A nanobody against an HPr-family phosphocarrier from Lachnospiraceae

The target is a small phosphocarrier protein of the HPr family, from Lachnospiraceae.

Target sequence: MVHQTVKIVNPEGMKIGPAGKFCETAMHYDCHIEFHLDDNIESNAKSMLSILGAGAQFGDVIDIICDGQDEEEALAALVELVEGGFADEEEQ

Starting nanobody sequence: QVQLVETGGGLVQAGGSLRLSCAASGNTSHIRVMGWYRQAPGKQRELVAAITRNLRPFYADSVQGRFTISRDNAKNAVYLQMNSLTPEDTAVYFCNALSIEGRSVEGQKEYWGQGTQVTVSS

Modelled complex:
């Protein structure tokens, strides 16, 4: 099991778009993935309704927890996604 | 256990409107989030709208401004008002609910309805 805290940096927070990117990234890995918002809210990272129900907003700190075979790869990918503000690169 | 039953699907002309309803029955006191997914032929199922118990709505960009989700907690029902429909909205629409008992992920269960067909003719 590995885990890391990360701050939500995009102004819209975890609306359907960012939540969808988070969930899609999580679904690429076999390990169990969840995140905690403070001590009271646990969210399954592979469930859209669980992610949206947590209500993570701009400025919130979440603890991403990965437990399984590919746990280190999953954590790294999700931390990078969140720290990047769920951005797709703008192409010109 | 929670059972979800969708109603309100059908055939509608482009530019028209439809209202979907989903009634939840059974152990409904722990339903925290309800939503509507859709699946068009040959495509993956996608979440179009969701609403929390506190009535906070979420919309996919493709339906923002055209669809309105609402929830009646006393009746354990969720509704999707769909306006300005186009043929691209043609899909089977599924009601979905997340039940959360306690604070842990192990206490979370998802429930699905059987789906209702929406067909938008040009």

The site on the target has two parts. Helical residues I16, M48, L49 and L52 form a hydrophobic patch, while S47, S50 and the strand residues E34, E42, S43 and N44 offer a polar, partly acidic surface. Numbering is sequential along each chain and follows no antibody scheme.

The starting nanobody covers the patch with V33 of CDR1, framework L47, F58 of CDR2, and N96 and L98 of CDR3. Further along CDR3, V105, Q108 and E110 form hydrogen bonds to the polar surface. All structures and binding effects described here, however plausible, are computed predictions and have not been measured.

1. The first mutant combines G35→Y in CDR1 with L98→T in CDR3 and scores far below the starting design. Binder G35 originally grazes target L49, and L98 rests against target L49 and S50. The mutant cannot be placed reliably on the target. Tyrosine may crowd L49, or threonine may cover it too poorly, but the pair does not separate these possibilities.

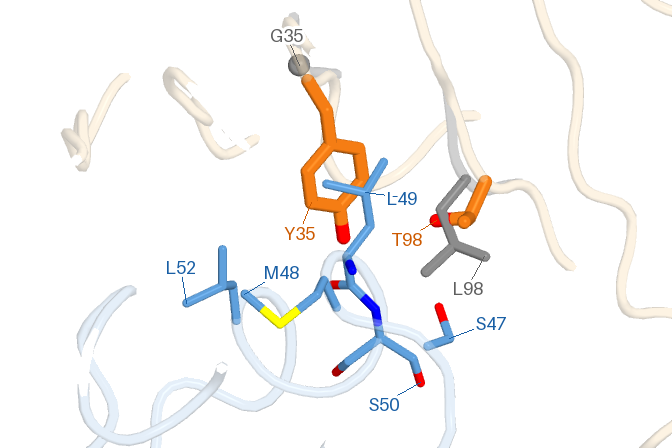
G35→Y and L98→T laid onto the earlier pose, with old side chains in gray, new ones in orange, and target S47, M48, L49, S50 and L52 in blue. The close-ups each come from a single predicted structure, whose polar contacts are dashed; some don't hold up in repeat predictions, and the text doesn't count them.

2. With V105→N and Q108→S, both in CDR3, the design falls far below the start. Binder V105 lies against target E34, E42, S43 and N44, with a backbone hydrogen bond to E42, while Q108 bridges the E42 backbone and target S50. No dependable complex emerges after the change. Serine is probably too short for that bridge, and asparagine may fit the strands less well than valine.

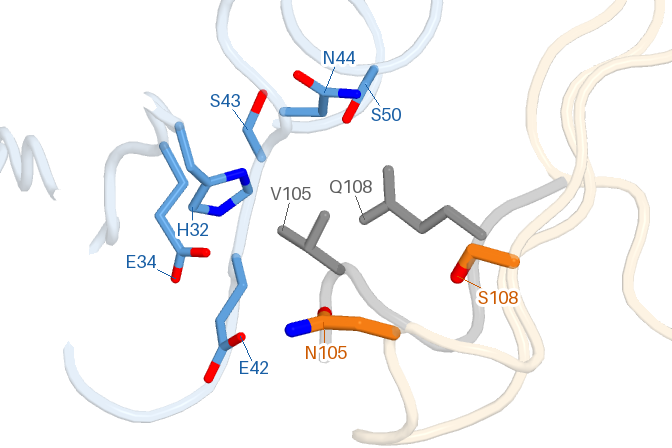
V105→N and Q108→S on the earlier pose, with target H32, E34, E42, S43, N44 and S50.

3. Y59→V in CDR2 together with E110→D in CDR3 scores above the start, and both are carried forward in the best design so far. Valine brushes target I16 as tyrosine did, and aspartate keeps the hydrogen bond to target S47. The shorter acid may make that bond at a smaller cost in flexibility, though the unchanged contacts do not show which substitution helps.

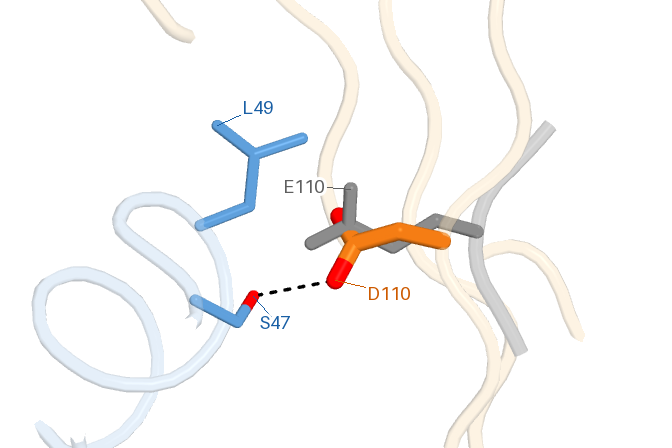
E110→D beside target S47 and L49.

4. The CDR3 pair N96→H and L98→T scores far below the best design so far. Both original residues press on target L49, and without them the binding mode is uncertain. Histidine adds a ring where space may be limited, and threonine removes hydrophobic surface. L98→T is shared with mutant 1, which casts suspicion on it without isolating it.

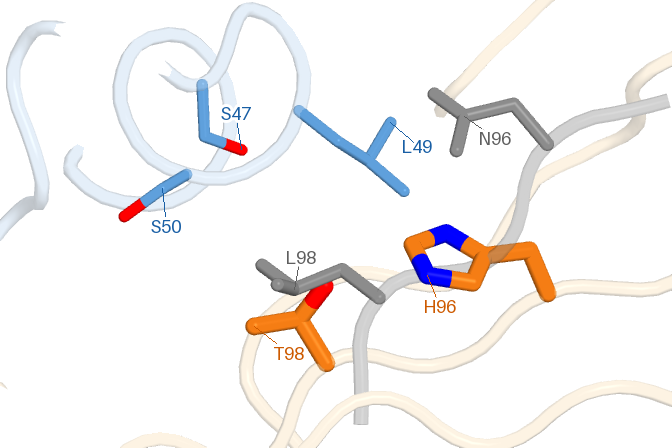
N96→H and L98→T with target S47, L49 and S50.

5. A single substitution in CDR2, A50→L, places the mutant below the best design so far. Alanine makes only light contact with target L49 and L52. Leucine instead meets target I16 and M48, and the nanobody sits differently. The larger side chain seems not to fit the original arrangement, so added hydrophobic bulk need not help even beside a hydrophobic patch.

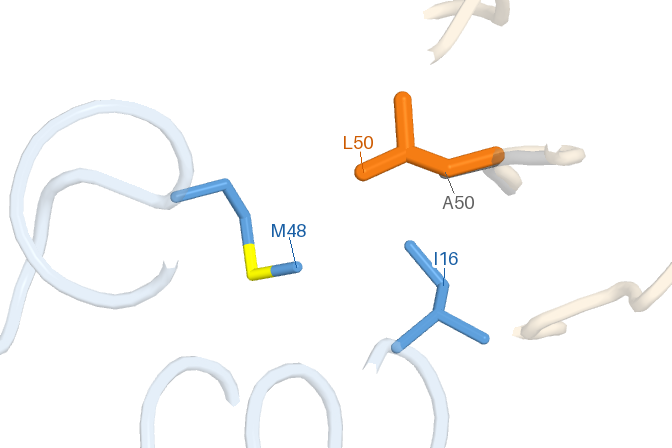
A50→L with target I16 and M48, the old binder laid onto the new pose.

6. When F58→A in CDR2 accompanies N96→L in CDR3, the result is far below the best design so far. The binder's F58 ring covers target I16 and L52, and N96 adjoins target L49. The mutant has no well-defined position on the target. Losing the ring plausibly uncovers part of the patch, and leucine at 96 either fails to compensate or adds a problem of its own.

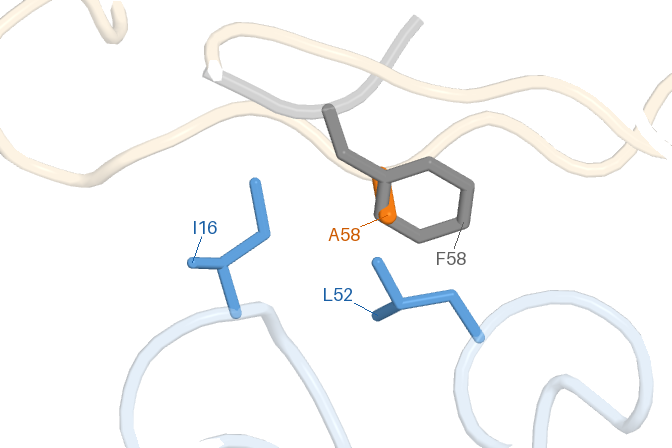
F58→A with target I16 and L52.

7. This mutant carries L98→Y and S104→Q in CDR3 and scores far below the best design so far. Binder L98 fits against target L49 and S50, whereas S104 only skims target E42. No trustworthy structure shows the new contacts. Because position 98 is more closely engaged, a poorly accommodated tyrosine ring is the likelier cause.

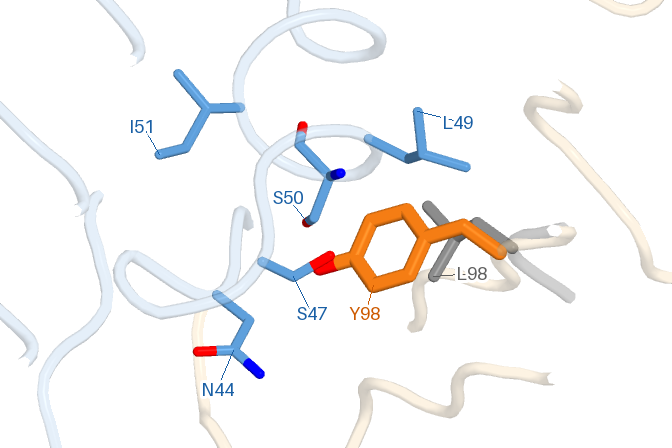
L98→Y on the earlier pose, among target N44, S47, L49, S50 and I51.

8. Substituting G35→N in CDR1 and D110→S in CDR3 takes the nanobody far below the best design so far. The glycine lies just within reach of target L49, and the aspartate hydrogen-bonds to target S47. How the mutant would dock is unresolved. Asparagine may push a polar group against the leucine, and serine may be too short to keep the bond.

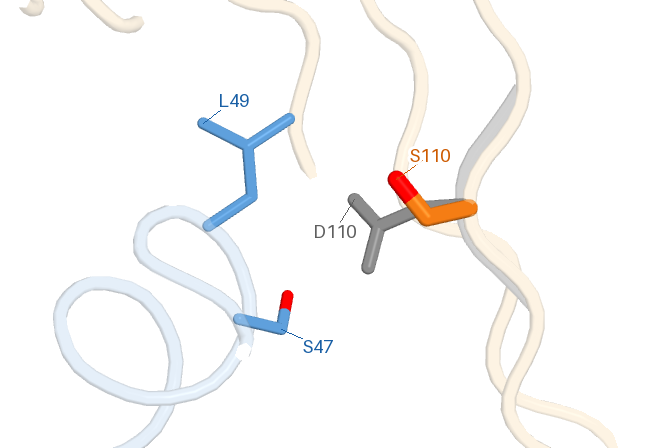
D110→S on the earlier pose, near target S47 and L49.

9. R53→S in CDR2 and S104→T in CDR3 give a mutant that scores above the best design so far and replaces it. Binder position 53 has no lasting contact with the target before or after. At 104, a glancing contact with target E42 becomes close packing, plausibly through the extra methyl group of threonine. This is the visible difference, although an indirect benefit from removing the arginine cannot be excluded.

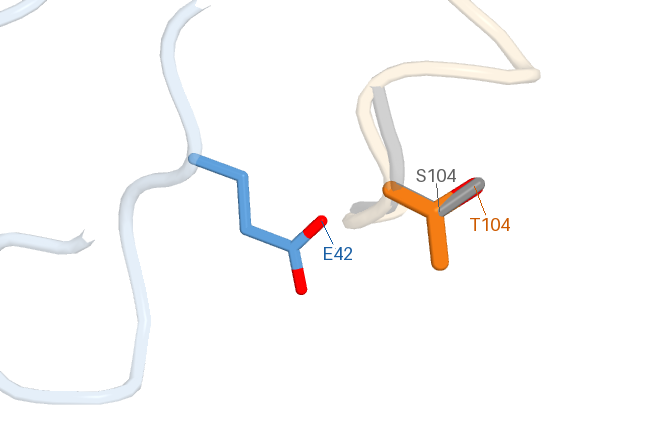
S104→T beside target E42.

10. Two CDR2 substitutions, A50→T and R56→K, score far below the best design so far. Binder A50 lightly touches target L49 and L52, and R56 just reaches target Q57. Slight as these contacts are, the mutant finds no convincing placement. Since lysine preserves the charge, and leucine at 50 is also unfavorable, crowding by the branched threonine is a reasonable inference.

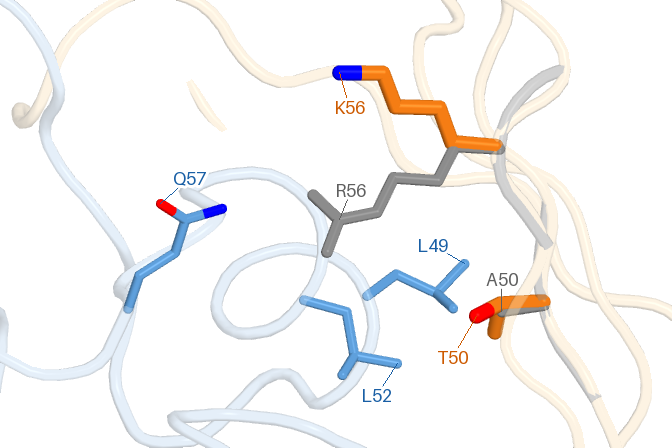
A50→T and R56→K on the earlier pose, with target L49, L52 and Q57.

11. On its own, R103→Y in CDR3 scores below the best design so far. Arginine lies loosely against target N40 and E42, whereas tyrosine settles onto N40. The closer packing brings no net gain, perhaps because a positive charge near the acidic E42 is worth more than an aromatic contact.

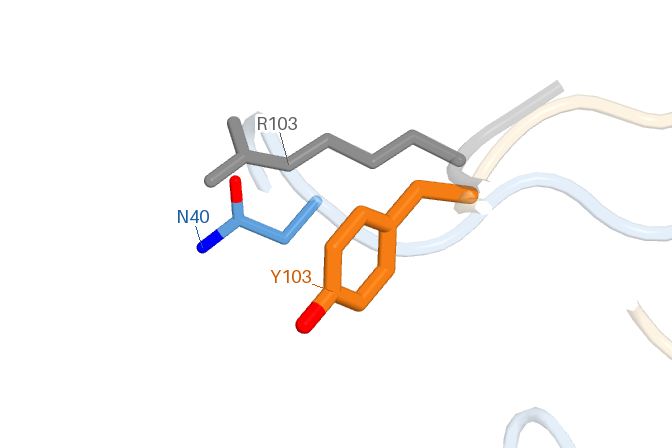
R103→Y beside target N40.

12. Q108→R, also in CDR3, leaves the mutant far below the best design so far. Glutamine hydrogen-bonds to the backbone of target E42 and to target S50. Arginine instead lies along target L49 and G53 and bonds to the G53 backbone, with the nanobody repositioned. An amide can both donate and accept hydrogen bonds, so the longer, donor-only arginine side chain probably cannot reproduce the bridge.

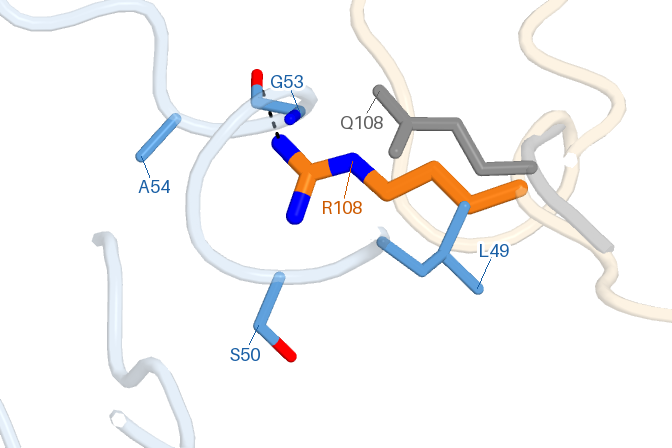
Q108→R with target L49, S50, G53 and A54, the old binder laid onto the new pose.

13. Combining L98→Y with D110→N in CDR3 gives a result far below the best design so far. The original residues supply packing against target L49 and S50 and a hydrogen bond to target S47, and the mutant yields no reliable complex. Asparagine keeps the size of aspartate and can still form hydrogen bonds. The tyrosine shared with mutant 7 is therefore suspect, though the lost charge may also matter.

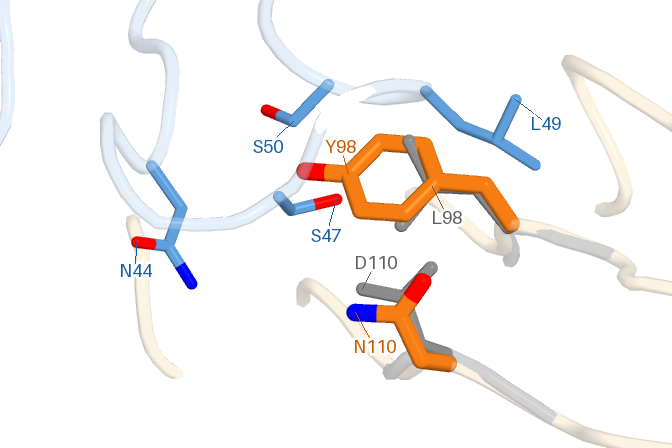
L98→Y and D110→N on the earlier pose, with target N44, S47, L49 and S50.

14. The mutant bearing A97→Q and R103→Y in CDR3 scores below the best design so far. Position 97 stays in marginal contact with target L49, as does 103 with target N40 and E42, so the contacts do not explain the decline. The outcome resembles that of R103→Y alone and is consistent with a cost for losing the positive charge.

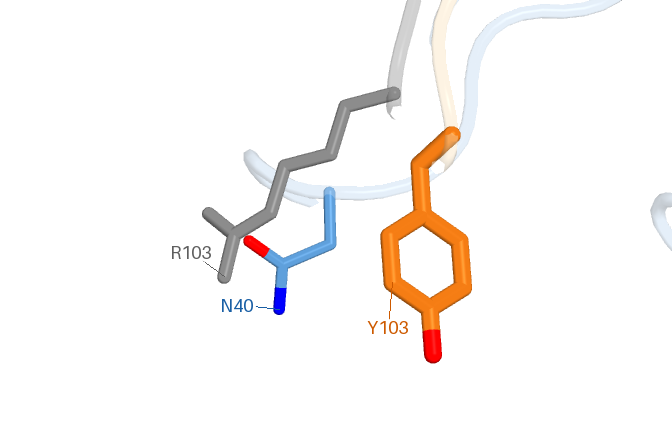
R103→Y shown with target N40.

15. N96→Y and L98→V, again in CDR3, put the design far below the best so far. Both positions originally bear on target L49, and the mutant's orientation is left in doubt. One side chain grows while the other shrinks, yet the changes do not offset each other. The fit around L49 appears to depend on where the volume sits.

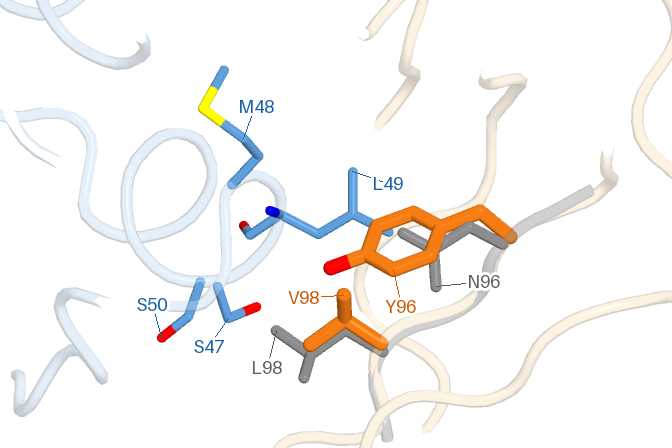
N96→Y and L98→V on the earlier pose, with target S47, M48, L49 and S50.

16. With G35→D in CDR1 and F58→K in CDR2, the mutant scores far below the best design so far. Binder G35 borders target L49, and F58 lies over target I16 and L52. No credible bound arrangement is found for their replacements. Both bring charge to the hydrophobic patch, where shedding water would probably cost more than any new interaction returns.

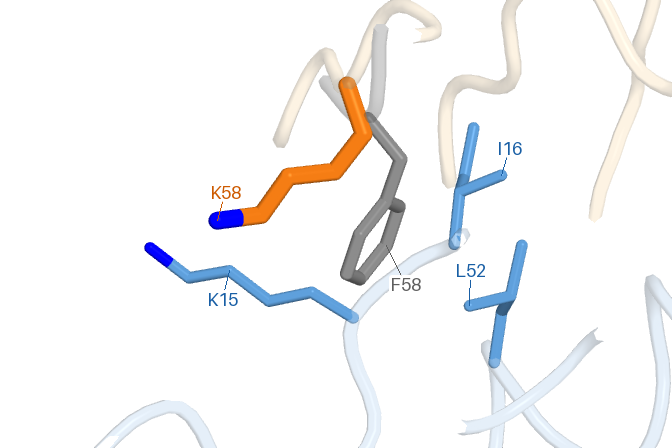
F58→K on the earlier pose, with target K15, I16 and L52.

17. The single CDR3 substitution N96→S scores above the best design so far and is retained. Asparagine presses on target L49, whereas serine only grazes it, and binder Y37 also loses its packing against target M48. Reduced contact does not itself explain the gain. A smaller residue may let L49 settle with less strain or less buried polar surface, which would fit the poor showing of the mutants containing histidine, leucine or tyrosine here.

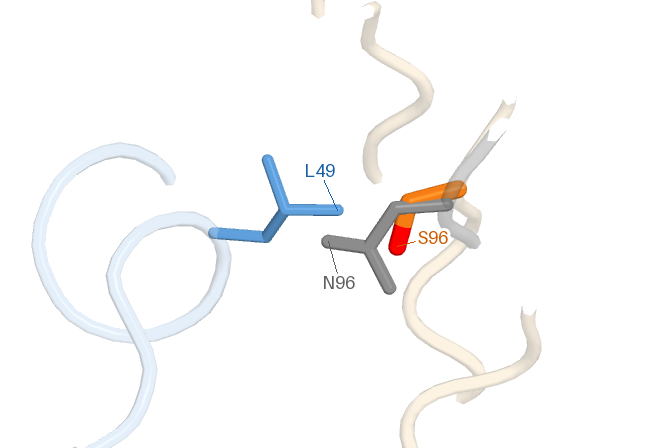
N96→S beside target L49.

18. G35→Y in CDR1 paired with R56→Y in CDR2 scores far below the best design so far. The glycine makes faint contact with target L49, and the arginine with target G55 and Q57. The mutant cannot be positioned with any certainty. Every mutant that gives position 35 a side chain fares this way, suggesting a lack of room, although each carries a second substitution.

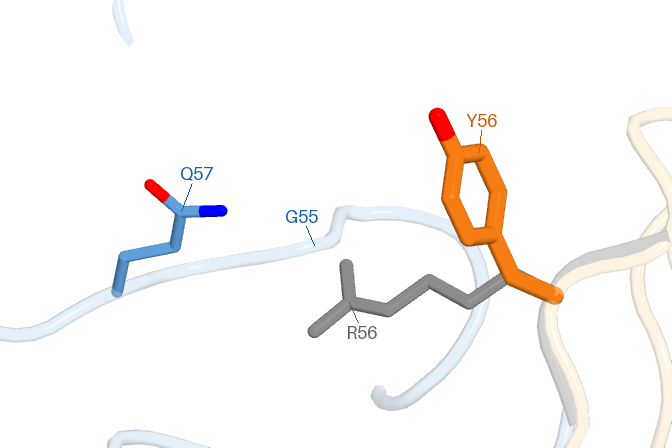
R56→Y on the earlier pose, with target G55 and Q57.

The best design overall is mutant 17, which carries R53→S, Y59→V, N96→S, S104→T and E110→D. It scores far above the starting nanobody, and its interface is predicted with confidence.

Final sequence: QVQLVETGGGLVQAGGSLRLSCAASGNTSHIRVMGWYRQAPGKQRELVAAITSNLRPFVADSVQGRFTISRDNAKNAVYLQMNSLTPEDTAVYFCSALSIEGRTVEGQKDYWGQGTQVTVSS

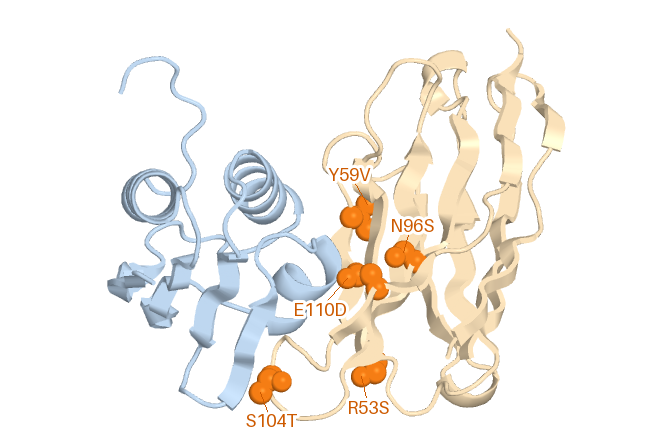
The whole final complex, with the target in pale blue, the binder in pale orange and the side chains that differ from the start as orange spheres.

The predictions favor a close-fitting hydrophobic cover for the target's helical patch. Binder V33, L47 and L98 surround target L49, with L47 also reaching target I16 and M48. Binder F58 covers target I16 and L52, and framework A60 adds contact with I16. Leucine at 98 and an aromatic ring at 58 are best kept, with small residues nearby: glycine at 35, alanine at 50 and serine at 96. Single substitutions support the preferences at 50 and 96, while those at 35, 58 and 98 rest on pairs.

On the polar surface, the predictions favor side chains of suitable reach. Binder V105 lies against the strands, Q108 bridges the target's E42 backbone and S50, and D110 bonds to target S47. Threonine at 104 and arginine at 103 appear to suit the surroundings of target E42. Binder E106 remains close to the like-charged target E34 and E42, a possible repulsion that no mutant tests. The changes to avoid, for predicted binding, are added bulk around target L49, charge on the hydrophobic patch, and loss of the glutamine bridge.